# Mutations in a nanobody designed against a NIPSNAP domain-containing protein

The target is a NIPSNAP domain-containing protein from an Acidobacteriota bacterium.

Target sequence: MILAVIVLGMTAYAQMVMRPYHNGSVWNIAFIRMKPGMETAYLNYLTTDWKRAQEAAKQEGIILSYKVLSTESHGGNDWNVLLMTEYKDLATMEANETKADTLTQRVIGPDEKQRQGYRDRSEIREVVGDRLAREVILEPRKQ

Starting nanobody, numbered sequentially along the chain: EVQLVESGGGLVQAGGSLRLSCVASGINSKLKAMAWYRQPPGNERDWVATIGKRIIIYADSVKGRFTVSRDNAKNTLYLQMNSLEPEDTATYYCWDADRKIWGQGTLVTVSS

In silico complex, binder last:
Amino acid sequence: MILAVIVLGMTAYAQMVMRPYHNGSVWNIAFIRMKPGMETAYLNYLTTDWKRAQEAAKQEGIILSYKVLSTESHGGNDWNVLLMTEYKDLATMEANETKADTLTQRVIGPDEKQRQGYRDRSEIREVVGDRLAREVILEPRKQ
Amino acid sequence: EVQLVESGGGLVQAGGSLRLSCVASGINSKLKAMAWYRQPPGNERDWVATIGKRIIIYADSVKGRFTVSRDNAKNTLYLQMNSLEPEDTATYYCWDADRKIWGQGTLVTVSS
Repeated sequence: MILAVIVLGMTAYAQMVMRPYHNGSVWNIAFIRMKPGMETAYLNYLTTDWKRAQEAAKQEGIILSYKVLSTESHGGNDWNVLLMTEYKDLATMEANETKADTLTQRVIGPDEKQRQGYRDRSEIREVVGDRLAREVILEPRKQ
Repeated sequence: EVQLVESGGGLVQAGGSLRLSCVASGINSKLKAMAWYRQPPGNERDWVATIGKRIIIYADSVKGRFTVSRDNAKNTLYLQMNSLEPEDTATYYCWDADRKIWGQGTLVTVSS
């Protein structure tokens, strides 16, 4: 009883500490290497199926935004495109998992078609990796 | 060493059709992910279509009029061009993305 009360008090105290920064949204970032001479083909794909899925997710409130960034040429084995999708937070992302799956199935097609398309695109690009990232807002959290 | 040679270009009237070929020759010349490009006179080289084993993608300007295909036994890439328009006038090149080589090009002229 007493230990439980002390732990709750310390938790509440820790949440009141003001830092000069706070966490913002969550980004999923896919790192892509386009094959030389296939850049336009890949970017064209992104303007169709990929964009259509992102726009539908944004309309449904599943994501906040998306961005596609490309870099100038780097070493031959490095990524040159970032596919970035912004979520409000991890809890919302998890809560929307079924909704997102159903939406993508409606917009793109069944899960196997999605997986096959992912594999087929390996002929024009490599997925080097992906990461979840947290925006750090360089301002104190508002009360 | 692999070489790409395009052929089938020529003069054609608007609304006509042509079939271009790109033959890959040399040791280990099996087709991989391939693309067609074109360079209109006085302009930059533009992407036309891409074909791999399972993927085919077209530029918007040619969808429904052009068909890309391949014959793996002959190591030959094809571009069937239908409903040709004067703006399709260009030198057409094939590109091998894995070997990073261009063909020498074949000229297509579409007259009004």

All structures and outcomes here are computed, and none has been measured experimentally.

## Trial 1: I55Q and I57L

In the binder's CDR2, I55 packs against target R121, E123 and I124, and I57 against target A41. The double mutant underperforms badly in silico, with no reliable pose. Polar glutamine may suit the I124 patch poorly, but its effect cannot be separated from that of leucine.

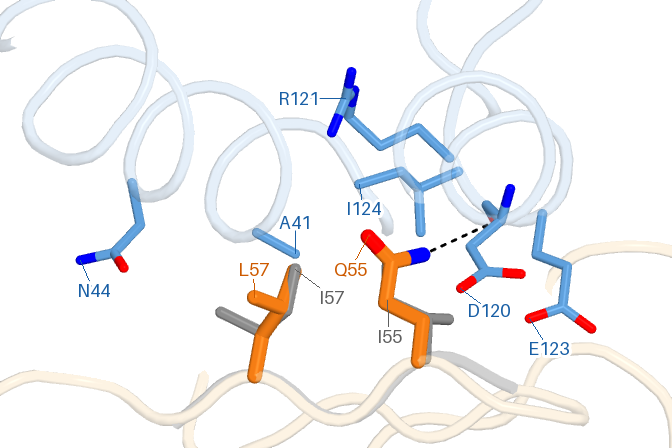
I55Q and I57L near target A41, R121, E123 and I124, with old side chains gray, new ones orange and target residues blue. Here and below, any dashes link polar atoms that lie close in one sampled model; the discussion ignores those that don't recur across predictions.

## Trial 2: A33K and Y58F

Binder A33, in CDR1, rests against target E123, while Y58, in CDR2, only grazes target N44. These mutations are predicted to be very harmful, leaving the placement uncertain. Lysine could in principle pair with E123, but may be too long for the space alanine occupies.

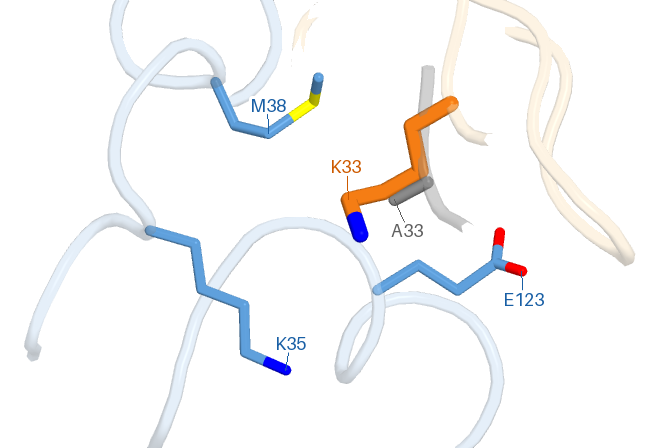
A33K with target K35, M38 and E123.

## Trial 3: A33P and D98E

Binder A33 contacts target E123, and D98, in CDR3, forms a salt bridge with target K35. The variant is far inferior by the score and yields no dependable complex. Proline may distort the backbone, or the longer glutamate may misplace the charge.

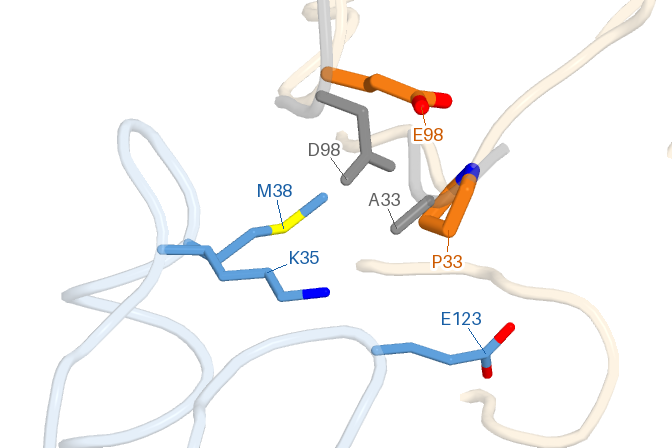
A33P and D98E beside target K35, M38 and E123.

## Trial 4: A33N, R54S, A97S and D98I

Binder A33 touches target E123, and R54 lies against D120 while its backbone hydrogen-bonds to E123. In CDR3, A97 packs on target K35 and M38, and D98 pairs with K35. The set underperforms severely in silico, without a credible pose. Isoleucine cannot keep the salt bridge, though any of the mutations could contribute.

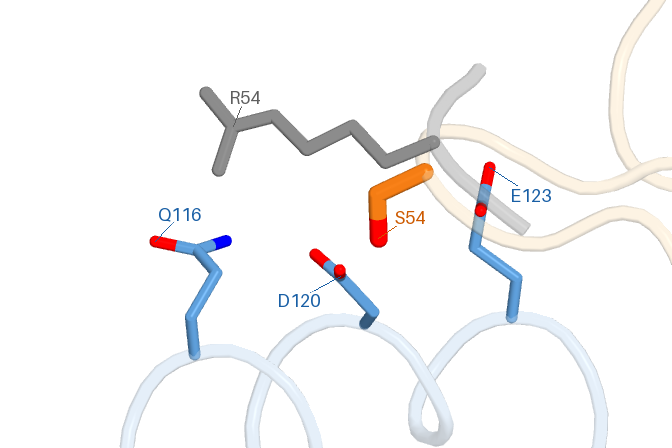
R54S, overlaid on the parent pose, with target Q116, D120 and E123.

## Trial 5: A33N and I55P

Both binder residues touch target E123, and I55 also reaches R121 and I124. The prediction is that the pair is strongly harmful, and no clear binding mode emerges. Proline removes a backbone NH and restricts the loop, which could disturb CDR2, but A33N is not excluded.

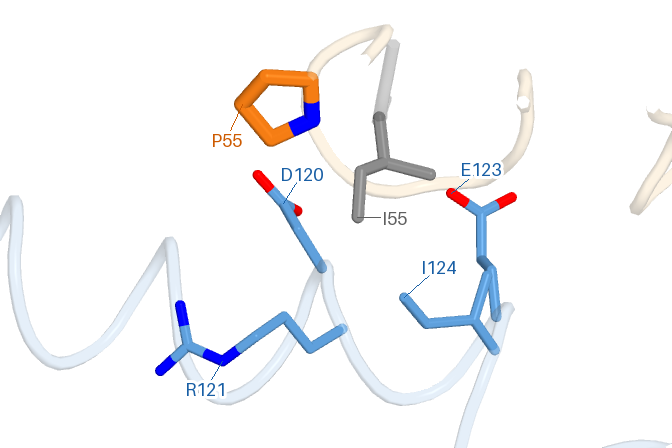
I55P, overlaid on the parent pose, with target R121, E123 and I124.

## Trial 6: I55N and W95E

Binder I55 sits against target R121, E123 and I124. W95, in CDR3, covers target P36 and G37 and hydrogen-bonds to the P36 backbone. By the score the result is much inferior, and its pose is unresolved. Both mutations swap hydrophobic side chains for polar ones, probably weakening packing.

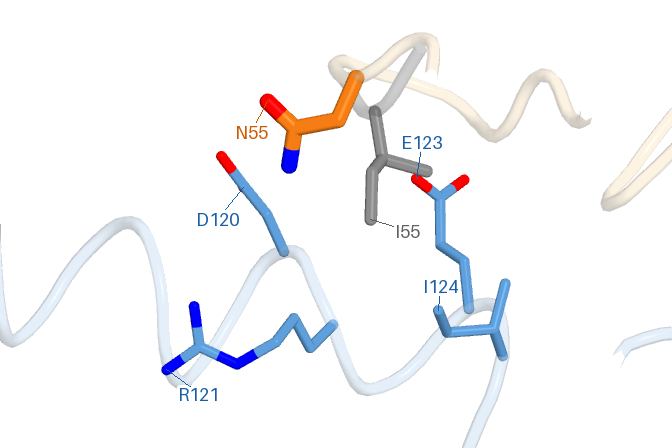
I55N, overlaid on the parent pose, near target R121, E123 and I124.

## Trial 7: R54G, I57M, Y58N and W95N

Binder R54 contacts target D120 and E123, I57 meets A41, Y58 brushes N44, and W95 lies over P36 and G37. In silico the variant underperforms by a wide margin and cannot be placed reliably. A more flexible CDR2 and the loss of the tryptophan ring are both plausible causes.

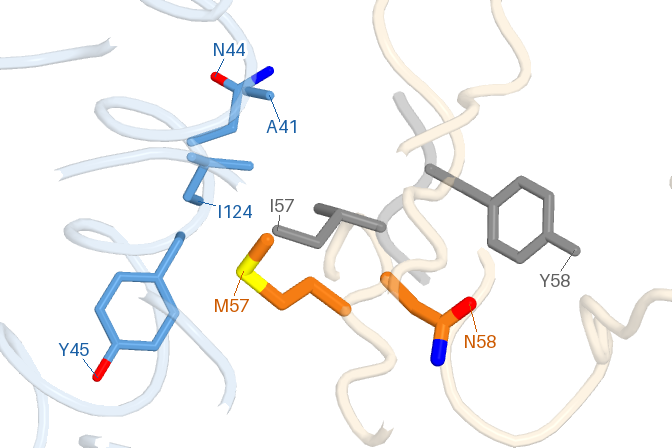
I57M and Y58N with target A41, N44 and Y45.

## Trial 8: A33S, G52D, R54G and I57V

Binder A33 packs on target E123, which G52 only just reaches. R54 engages target D120 and E123, and I57 touches A41. The combination is predicted to be highly harmful, with no trustworthy pose. Aspartate at 52 may be repelled by E123, although this trial does not isolate it.

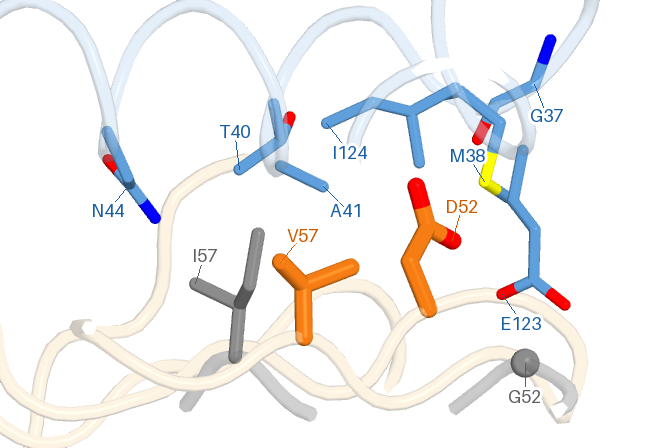
I57V and G52D with target A41, E123 and I124.

## Trial 9: R54N and Y58E

Binder R54 packs on target D120 and makes a backbone hydrogen bond to E123, while Y58 skims N44. This variant outperforms the parent sequence in silico and replaces it. N54 keeps the same contacts, and E58 has no persistent target partner. Arginine is evidently dispensable here, but the contacts do not explain the gain.

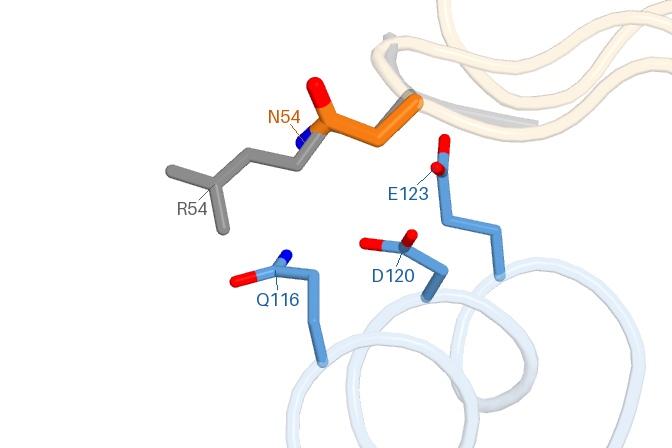
R54N with target Q116, D120 and E123.

## Trial 10: G52D and N54L

Binder G52 lies at the edge of target E123, and N54 contacts D120 and E123. The mutant is far inferior by the score, and its docking is uncertain. As in trial 8, charge repulsion or crowding at 52 is plausible, and leucine also offers D120 no polar partner.

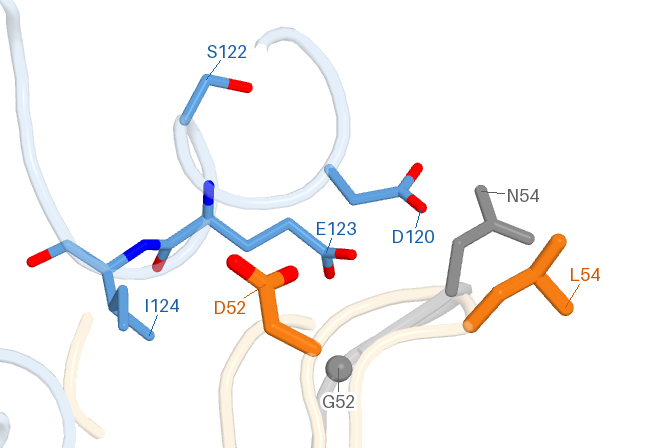
G52D and N54L, overlaid on the parent pose, with target D120 and E123.

## Trial 11: G52K and I55L

Binder G52 makes marginal contact with target E123, and I55 packs against R121, E123 and I124. Together the mutations are predicted to be very harmful, leaving no settled pose. Lysine complements the charge of E123, so a lack of room at 52 may matter more than charge. I55L is the milder change chemically.

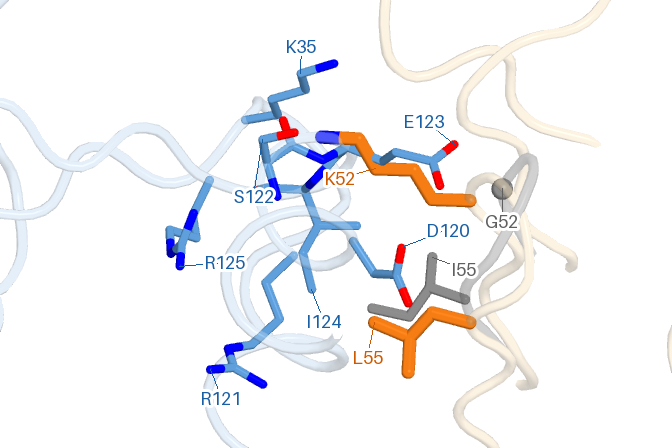
I55L and G52K, overlaid on the parent pose, with target R121, E123 and I124.

## Trial 12: T50I, I57V, E58M and A97V

Binder T50, in CDR2, packs on target M38 and A41, I57 on A41, and A97 on K35 and M38. E58 has no steady partner. The variant underperforms heavily in silico and gives no convincing complex. Extra branched bulk at 50 and 97 might crowd M38, but the cause is unresolved.

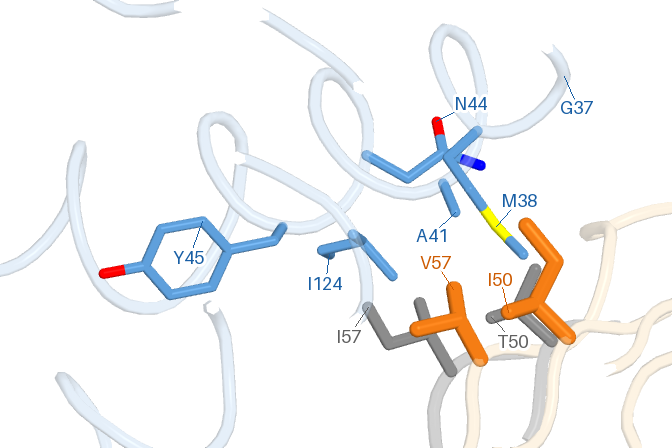
T50I and I57V near target M38, A41 and Y45.

## Trial 13: G52R and I57R

Binder G52 grazes target E123, and I57 rests on A41. By the score this pair is greatly inferior, again without a reliable pose. Arginine is probably too large for one or both sites. Acidic and basic replacements of G52 have now all fared badly, though always alongside other mutations.

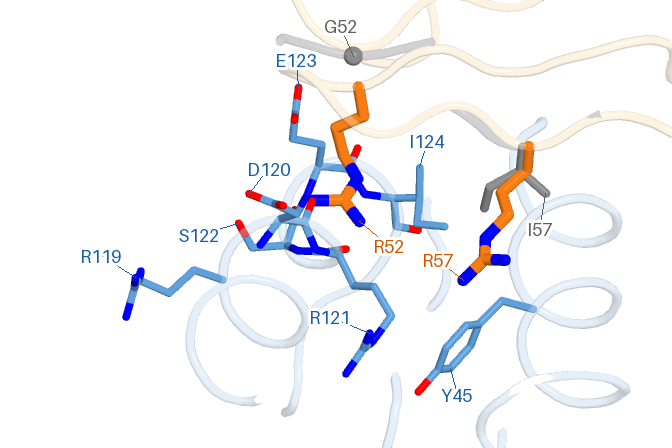
I57R and G52R, overlaid on the parent pose, with target Y45, E123 and I124.

## Trial 14: N54R and I55L

Binder N54 contacts target D120 and the backbone-bonded E123, while I55 packs on R121, E123 and I124. The pair is predicted to be helpful, and the variant becomes the parent sequence. The restored R54 now lies against target Q116, and L55 against D120, R121 and I124. Leucine may fit this helix face better while staying hydrophobic. Its presence here also points to G52K as the likelier problem in trial 11.

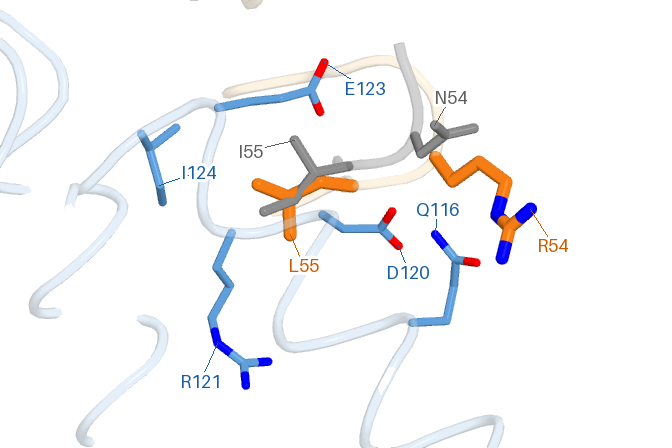
I55L and N54R with target Q116, D120, R121 and I124.

## Trial 15: A35V and D98W

Binder A35, in CDR1, packs on target M38, and D98 bridges to target K35. The mutant underperforms sharply in silico. The pose shifts, with W98 against M38 and V35 lacking steady contact. Binder A33 moves from target E123 to M38, Y37 from the G37 backbone to N44, and W47 from T40 to T48. Added bulk near M38 and the lost salt bridge may both be responsible.

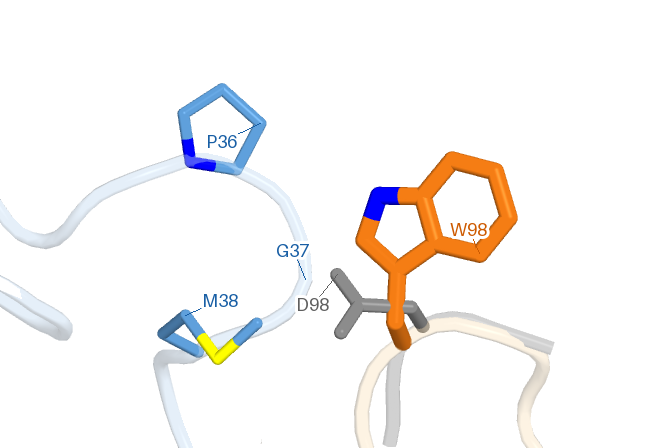
D98W with target P36, G37 and M38, the old binder overlaid on the new pose.

## Trial 16: N28T, A33V, K53H and A97E

Binder N28, in CDR1, has no stable target contact. A33 touches target E123, the K53 backbone hydrogen-bonds to E123, and A97 packs on K35 and M38. The variant is superior by the score and is carried forward as the parent sequence.

In a shifted pose, V33 packs on target M38 and E97 on M38 and A41. H53 keeps the backbone bond, and T28 remains without a partner. Binder R54 regains its backbone bond to E123, Y37 trades target G37 for N44, W47 trades T40 for T48, and A35 leaves M38. Trial 15 shows a similar shift, so movement alone is unlikely to explain the gain. Better packing around M38 may, although no mutation is isolated.

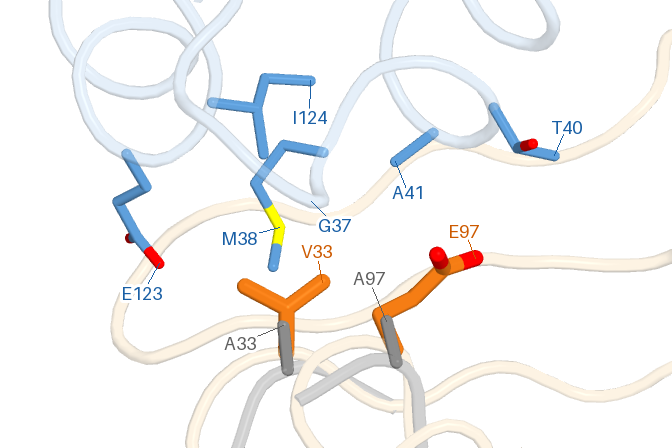
A97E and A33V with target M38, A41 and E123, the old binder overlaid on the new pose.

## Trial 17: V33S and D98E

Binder V33 and D98 both pack on target M38 in this pose. The mutations are predicted to be harmful. S33 and E98 still touch M38, so the contacts alone do not account for the decline. Serine may offer methionine too little nonpolar surface, but D98E could also contribute.

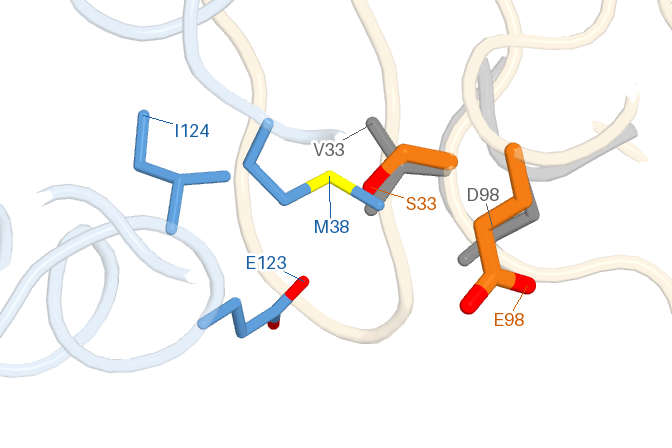
V33S and D98E with target M38, E123 and I124.

## Trial 18: E58Y and E97A

Both mutations restore starting residues. Binder E58 lightly touches target T48, and E97 packs on M38 and A41. The reversion is far inferior by the score. Y58 grazes target N44, and A97 keeps M38 but loses A41. The pose slides back toward the original, with binder Y37 returning to target G37, W47 to T40 and V33 reaching E123, while L55 loses D120. One or both glutamates therefore appear to support the newer pose.

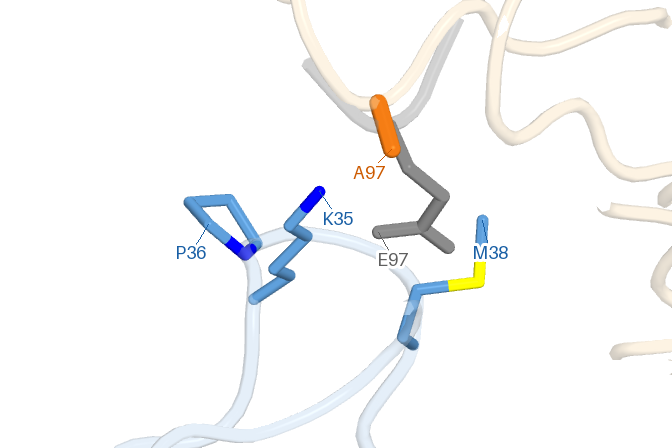
E97A with target K35, P36 and M38, the old binder overlaid on the new pose.

## What the target wants from a binder

The best design comes from trial 16 and carries N28T, A33V, K53H, I55L, Y58E and A97E. It far outperforms the starting nanobody in silico, and its interface is predicted with confidence.

Final sequence: EVQLVESGGGLVQAGGSLRLSCVASGITSKLKVMAWYRQPPGNERDWVATIGHRLIIEADSVKGRFTVSRDNAKNTLYLQMNSLEPEDTATYYCWDEDRKIWGQGTLVTVSS

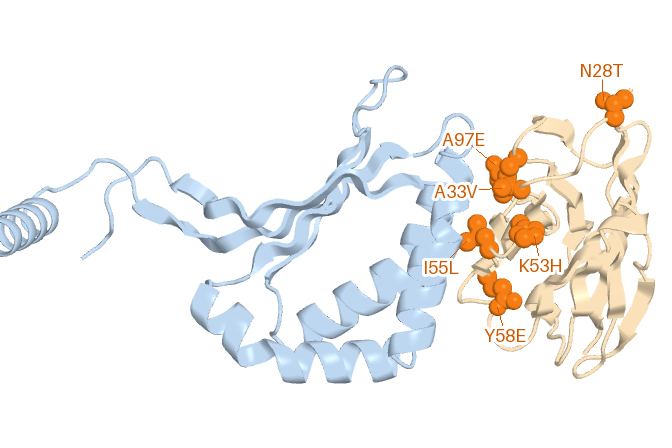
The final complex, with the target pale blue, the binder pale orange and side chains that differ from the start as orange spheres.

The predictions favor close packing around target M38, supplied by a compact hydrophobic V33 and the side chains of E97 and D98. Nearby, binder K100 hydrogen-bonds to the target G37 backbone. On the target helix spanning D120 to I124, they favor an aliphatic residue at binder 55, with leucine covering D120, R121 and I124. The backbones of binder 53 to 55 hydrogen-bond to E123. R54 adds a salt bridge to D120, though asparagine is also tolerated there in the earlier pose.

Binder I57 packs on target Y45, and the framework covers the rest of that helix. Y37 hydrogen-bonds to target N44, and W47 packs on N44 and T48. Binder D60 and K63 form salt bridges with target R52 and D49, respectively, although each also lies near like charge. These framework residues are untested by mutation.

The predictions also favor keeping G52, I57, W95 and the glutamates at 58 and 97. They disfavor polar residues or proline at 33 and 55, charged side chains at 52, and the added bulk of A35V with D98W. Because every trial combines mutations, these preferences for individual positions remain inferences.